# Fitting a minibinder to a nucleotidyl transferase domain

A tyrosine sits in a loop at one end of this site, offering both an aromatic ring to lean on and a hydroxyl for hydrogen bonding. It belongs to our target, a polymerase nucleotidyl transferase domain-containing protein from Bacteroidota.

Target sequence: MSKKEQILQLIKKVVDKNAPDSEVYLYGSQARGNAKKLSDWDLLILLNSANVSFDFETKFMDEFYELELKTGEIFSPLIYSKNDWNSNYSITPLYENIQKEGIRLK

Starting minibinder, 93 residues: EEEFLRLVAEAARDLSFAREFADEFIDFAREHYPDPQEIEAYLRKMGRRHGIAVLIGFARILRNSDDPILRILGKSAYRVAFGMFMRRERRRQ

The predicted pose of the binder on its target:
Amino acid sequence: MSKKEQILQLIKKVVDKNAPDSEVYLYGSQARGNAKKLSDWDLLILLNSANVSFDFETKFMDEFYELELKTGEIFSPLIYSKNDWNSNYSITPLYENIQKEGIRLK
Amino acid sequence: EEEFLRLVAEAARDLSFAREFADEFIDFAREHYPDPQEIEAYLRKMGRRHGIAVLIGFARILRNSDDPILRILGKSAYRVAFGMFMRRERRRQ
């Protein structure tokens, strides 16, 4: 299994532990295939819950930080409820770029 | 963790300095819709220059904006602040 595939599996494990029903998209340079040596893994995580608290978001970031220590990779998770993302953010360039270039991981 | 969340609470007490930077950034963001990597570099520079607490205040202002682009950028700022805090704490241990 390639290094990229190994990292993607580890990402899915972190997300499945905390939000098994979520959707996850890879975007940015890792999704486009032009990532540099120190490029972040840009992740959009869409939760089924209506709200995303600071405490929950911080717990998620902490688990990705632990994964950063284990792998040497840098992770940039962006966490929203799915309904909020689709209802209130569809007009943003980021939404459009993820629709165009995003890779669904789960 | 608990230490980071305490810093978040402390940063909420004085947003005046963070608001000054937010106004400049808002003008830039509305004109350019900047690249995610360019935004994160800017945010790391802000945190290094002015401190993690200022970056947290900046994130709180953006996350309360009525502009969804700024709300996205506020989440990025919060995440960058967390990462900088955790790396600093690791070096202290």

That tyrosine is target Y89. From its loop, the site runs across a strand (F75 to Y80) to a helical face bearing F54, E57, T58, M61 and D62. The binder meets this surface mainly through its fifth helix.

We compare each variant with the working design, meaning the best one so far. All structures and outcomes come from computational prediction, and none has been checked by experiment.

## 1. Y33M

With Y33M, the binder is predicted to bind the target much as before. The original tyrosine, in a binder loop, rests against target P93. Methionine keeps that contact and also reaches target L94, while binder Q37 meets target D40. The added contacts bring no clear advantage, and the working design keeps tyrosine.

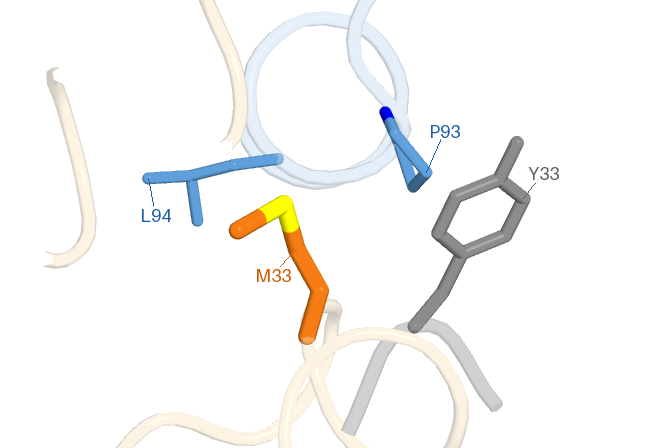
Y33M beside target P93 and L94, with the old side chain in gray, the new one in orange and target residues in blue. The close-ups each come from a single predicted structure, whose polar contacts are dashed; some don't hold up in repeat predictions, and the text doesn't count them.

## 2. E1M

E1M on the binder sends predicted binding far above that of the working design. The glutamate at the binder's N-terminus lies close to target D62, placing two negative charges together. Methionine is uncharged and settles against target T58 and K59. Both relief of repulsion and new packing probably help, though this replacement cannot separate them. E1M is carried forward.

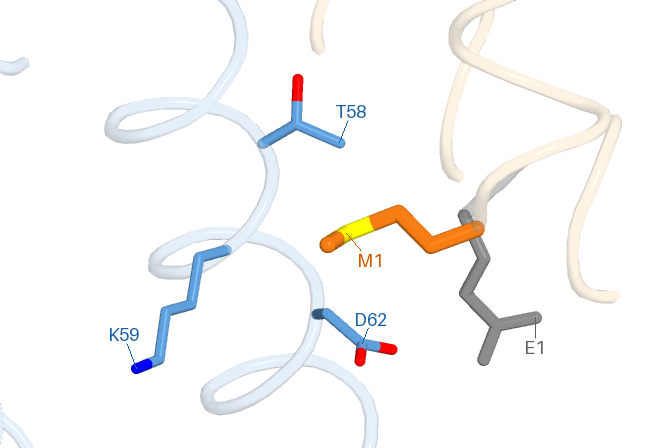
E1M with target T58, K59 and D62.

## 3. S76I

Compared with the working design, the binder carrying S76I shows essentially no change in predicted affinity. This serine in helix 5 has no stable target partner, and isoleucine only grazes target L78. Elsewhere, binder Y33 gains a hydrogen bond to the target L94 backbone, binder R79 meets target P77, and binder R87 forms a salt bridge with target E68, while binder K75 leaves target L78. These shifts seem to amount to little, and serine stays.

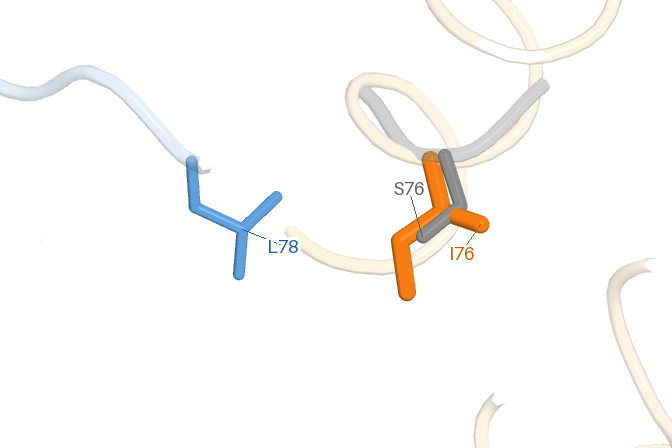
S76I next to target L78.

## 4. F82S

The call for F82S is that predicted binding falls sharply. From helix 5, phenylalanine covers target T58, M61 and D62. With serine, the model cannot place the binder reliably, so there are no new contacts to interpret. A small polar side chain presumably cannot replace the broad nonpolar surface of the ring. We keep F82.

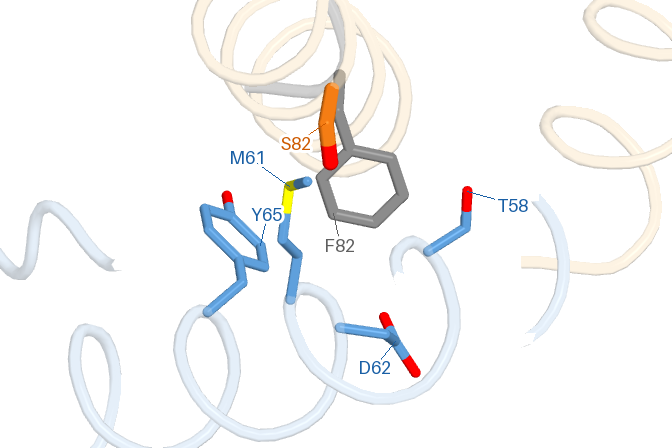
F82S facing target T58, M61, D62 and Y65.

## 5. R71Q

Our model suggests that R71Q hinders recognition of the target. The arginine in helix 5 lies against target Y89 and hydrogen-bonds to it. Glutamine does both as well, and binder R87 gains its salt bridge to target E68, so the contacts do not explain the loss. Arginine remains.

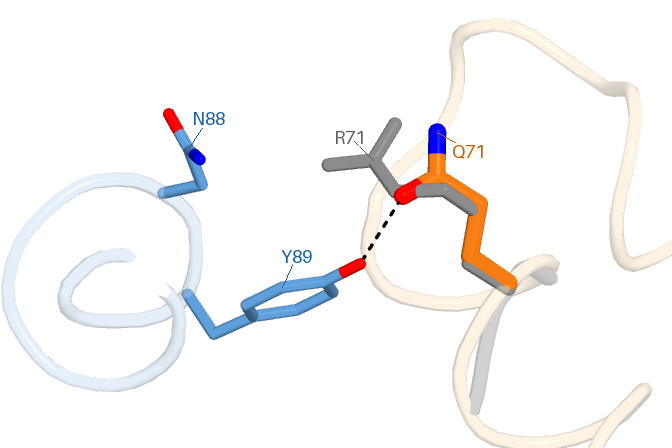
R71Q near target N88 and Y89.

## 6. K75F

With K75F, the binder is expected to bind the target far less avidly. This helix 5 lysine forms a salt bridge with target E57, hydrogen-bonds to the backbone of target I79, and lies along target L78 and Y80. The phenylalanine variant yields no trustworthy arrangement of the complex. A phenyl ring supplies neither a positive charge nor a hydrogen-bond donor, which is a likely cause, although its bulk may also matter. K75 is retained.

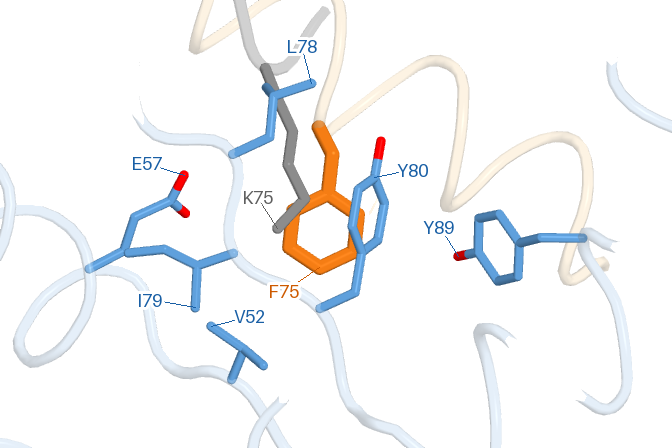
K75F among target V52, E57, L78, I79, Y80 and Y89.

## 7. R71K

R71K on the binder brings modelled binding down relative to the working design. Lysine preserves the charge and still leans on target Y89, but the hydrogen bond is gone. The bridge from binder R87 to target E68 appears again without rescuing the variant. Since glutamine keeps the hydrogen bond and also loses, the position may need arginine's combination of reach, charge and a flat hydrogen-bonding tip. The working design is unchanged.

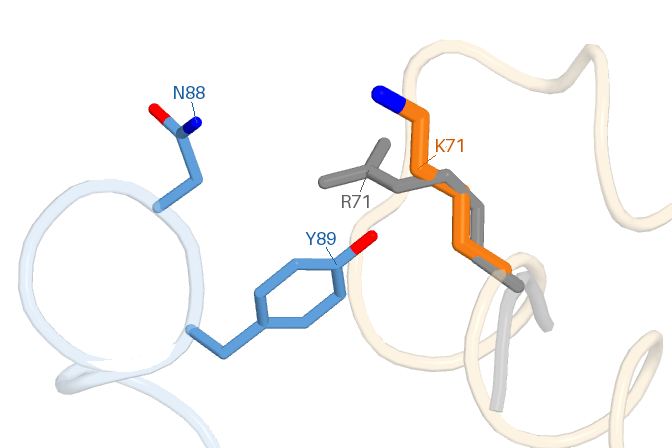
R71K beside target N88 and Y89.

## 8. F82Y

Against the working design, the binder carrying F82Y shows a loss of computed affinity. Tyrosine covers target T58, M61 and D62 as phenylalanine does and adds a hydrogen bond to D62, while binder R90 meets target Y65. The contacts alone do not account for the decline; perhaps removing water from the hydroxyl costs more than the new bond repays. The loss is milder than with serine, consistent with the ring being useful. Phenylalanine stays.

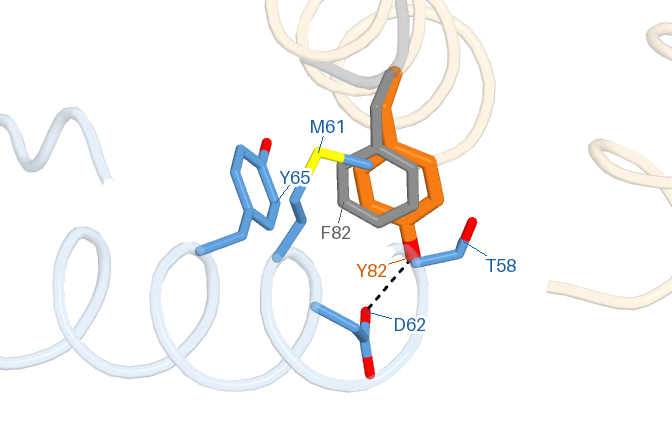
F82Y with target T58, M61, D62 and Y65.

## 9. Y78P

For Y78P, the prediction is a large drop in binding. The tyrosine in helix 5 nestles against target F54, E57 and M61 and hydrogen-bonds to target T58. Proline only brushes F54 and M61. Binder M1 also loses target K59, and binder F4 and L5 lose target T58, although binder R79 gains target P77. Removing the ring probably hurts, and proline, lacking a backbone NH, may distort the helix too. We keep Y78.

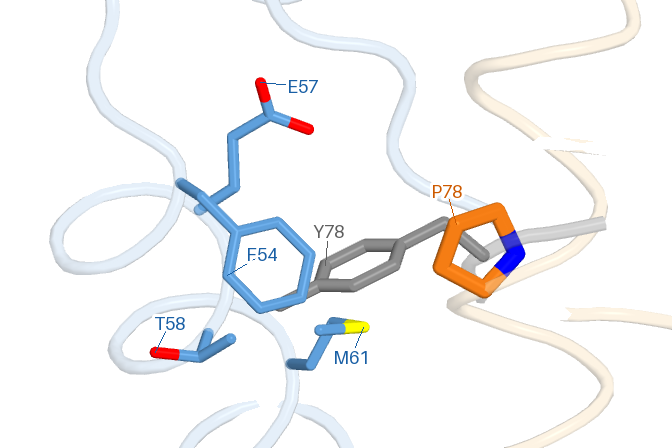
Y78P opposite target F54, E57, T58 and M61.

## 10. P36Y

The model suggests that P36Y enhances recognition of the target. The proline, in helix 3, makes no lasting contact with the target, whereas the longer tyrosine just reaches target L94. Binder R87 also pairs with target E68, but we have seen that bridge in unchanged and poorer variants, so it is a weak explanation. The light nonpolar contact may contribute. P36Y joins E1M in the working design.

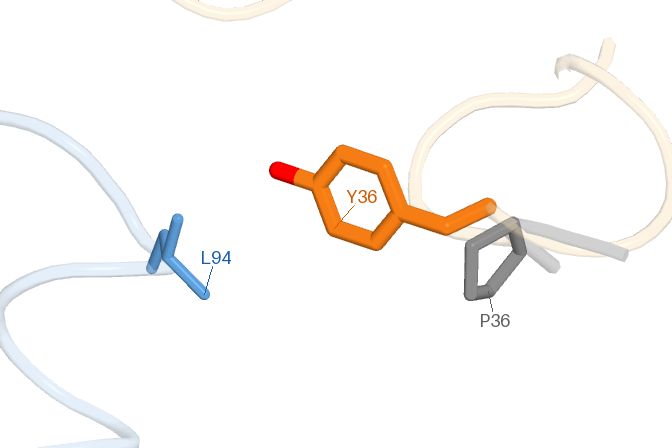
P36Y near target L94.

## 11. Y36H

With Y36H, the modelled binder may well hold the target less avidly. Histidine gives up tyrosine's faint contact with target L94, and binder R87 parts from target E68. This hints that the previous gain owes something to tyrosine itself, perhaps its larger, less polar ring, beyond the removal of proline. Y36 stays.

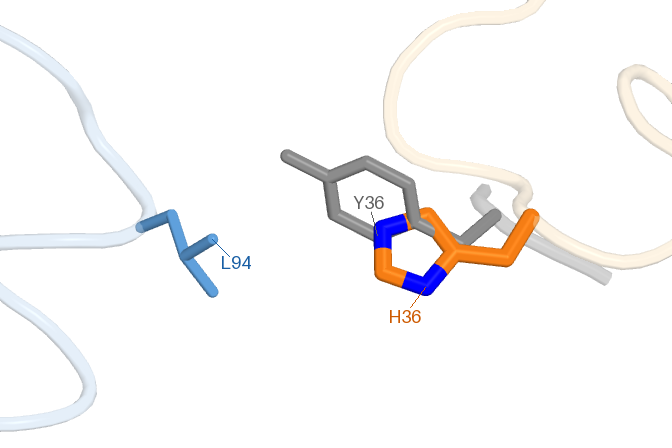
Y36H alongside target L94.

## 12. Y78G

Y78G on the binder leaves predicted binding far below that of the working design. Here the tyrosine contacts target F54 and M61 and hydrogen-bonds to target T58; glycine keeps none of this. Binder L5, I69 and I72 also lose target T58, P93 and W85, respectively. New packing of binder V8 on target F54 and binder Y36 on target L94 does not compensate.

Glycine and proline both remove the ring and both suit helices poorly, so we cannot tell lost packing from a disturbed backbone. Y78 is kept.

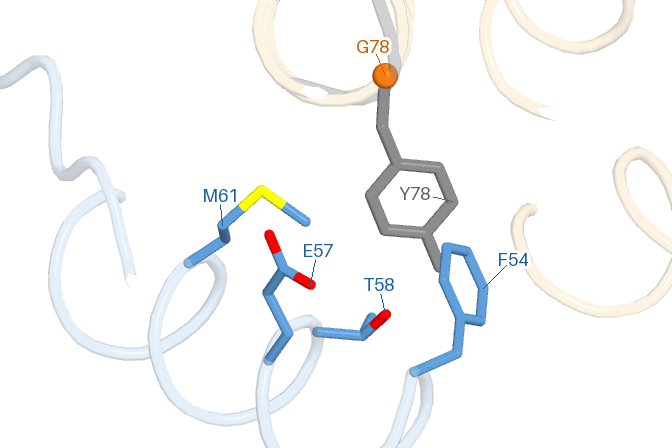
Y78G with target F54, E57, T58 and M61.

## 13. R71K alongside Y36

Compared with the working design, which now includes Y36, the binder carrying R71K shows a large loss of predicted affinity. In this setting arginine hydrogen-bonds to the target N88 backbone as well as to target Y89. Lysine retains only the packing against Y89. Binder I72 also loses target W85, while binder Y36 settles onto target L94. The penalty exceeds that in variant 7, possibly because arginine now has more to give up. R71 remains.

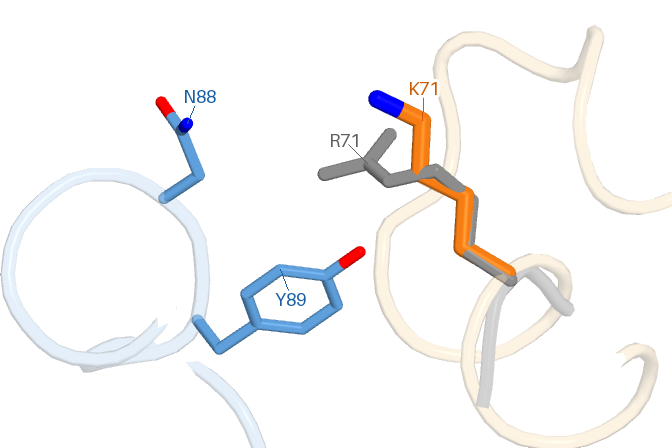
R71K shown with target N88 and Y89.

## 14. R63K

The call for R63K is that computed binding is down. From helix 4, arginine rests on target F54 and forms a salt bridge with target E57. Lysine sustains neither contact despite its equal charge. It may be too short, and it lacks the flat guanidinium group that suits an aromatic neighbor. We retain R63.

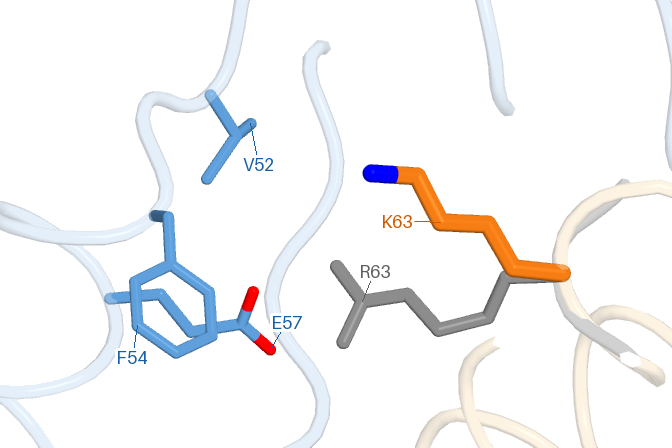
R63K near target V52, F54 and E57.

## 15. R71Y

Our model suggests that R71Y greatly hinders recognition of the target. Tyrosine lies against target Y80 and Y89 but loses arginine's hydrogen bonds to target N88 and Y89. Nearby, binder I69 loses target T92 and P93, and binder I72 loses target W85. The rigid ring may be displacing this end of helix 5. Arginine is kept.

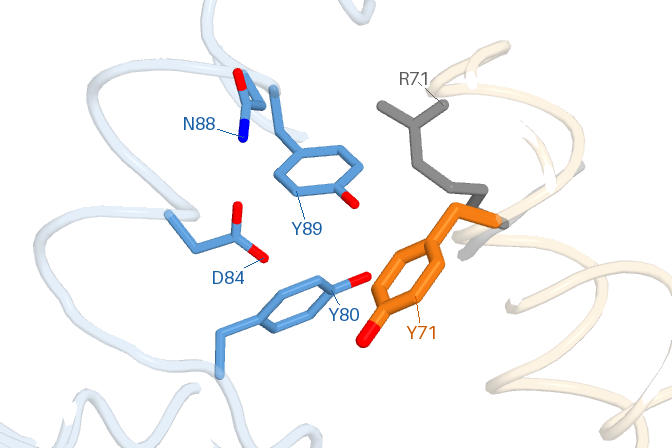
R71Y among target Y80, D84, N88 and Y89.

## 16. F58I

With F58I, the binder is predicted to bind the target more avidly. Neither phenylalanine nor isoleucine at this helix 4 position makes a persistent target contact, so the effect is probably indirect. In helix 1, binder L5 gains target D55 and binder V8 gains target F54, while binder F4 leaves target T58. The smaller side chain may let the binder's helices repack and seat helix 1 better. F58I is carried forward.

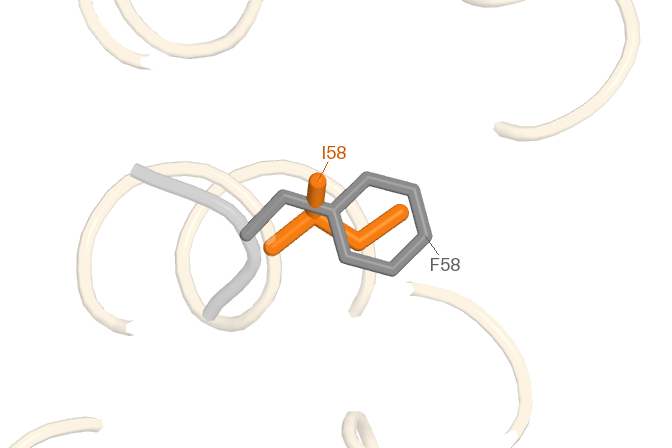
F58I on the binder, with no target residue near enough to be drawn.

## What this target wants from a binder

The best design of the series combines E1M, P36Y and F58I. Its predicted binding is far better than that of the start, and its interface is modelled with confidence.

Final sequence: MEEFLRLVAEAARDLSFAREFADEFIDFAREHYPDYQEIEAYLRKMGRRHGIAVLIGIARILRNSDDPILRILGKSAYRVAFGMFMRRERRRQ

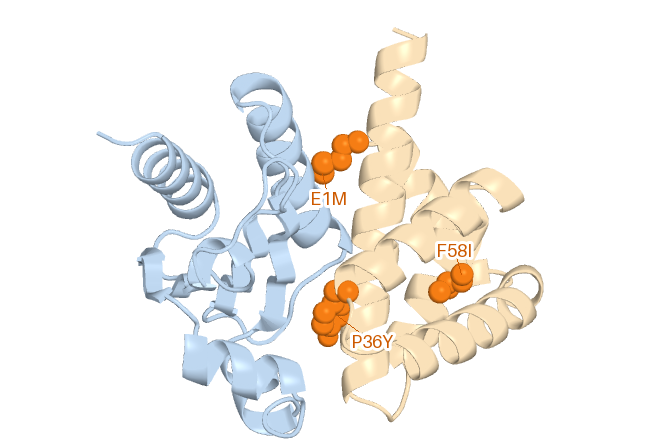
The whole final complex, with the target in pale blue, the binder in pale orange and side chains that differ from the start as orange spheres.

The predictions favor an interface carried by helix 5, with aromatic side chains against the target's helical face. Binder position 78 suits tyrosine, which meets target F54 and M61 and hydrogen-bonds to target T58. Position 82 suits phenylalanine, and even an added hydroxyl is unfavorable there.

They also favor particular basic residues on the binder: arginine at 71 for target Y89, lysine at 75 for target E57 and the strand backbone, and arginine at 63 for target F54 and E57. Binder P68, I69 and I72 supply nonpolar packing around target W85 and Y89 to L94, although no variant tests them directly.

Away from that helix, the models prefer uncharged methionine at binder position 1, tyrosine at 36 and, apparently indirectly, isoleucine at 58. They disfavor an acidic residue near target D62, proline or glycine at 78, serine at 82, aromatic replacements at 71 or 75, and glutamine at 71. Lysine is predicted to be a poor stand-in for arginine at both 63 and 71, so matching the charge alone does not appear to be enough.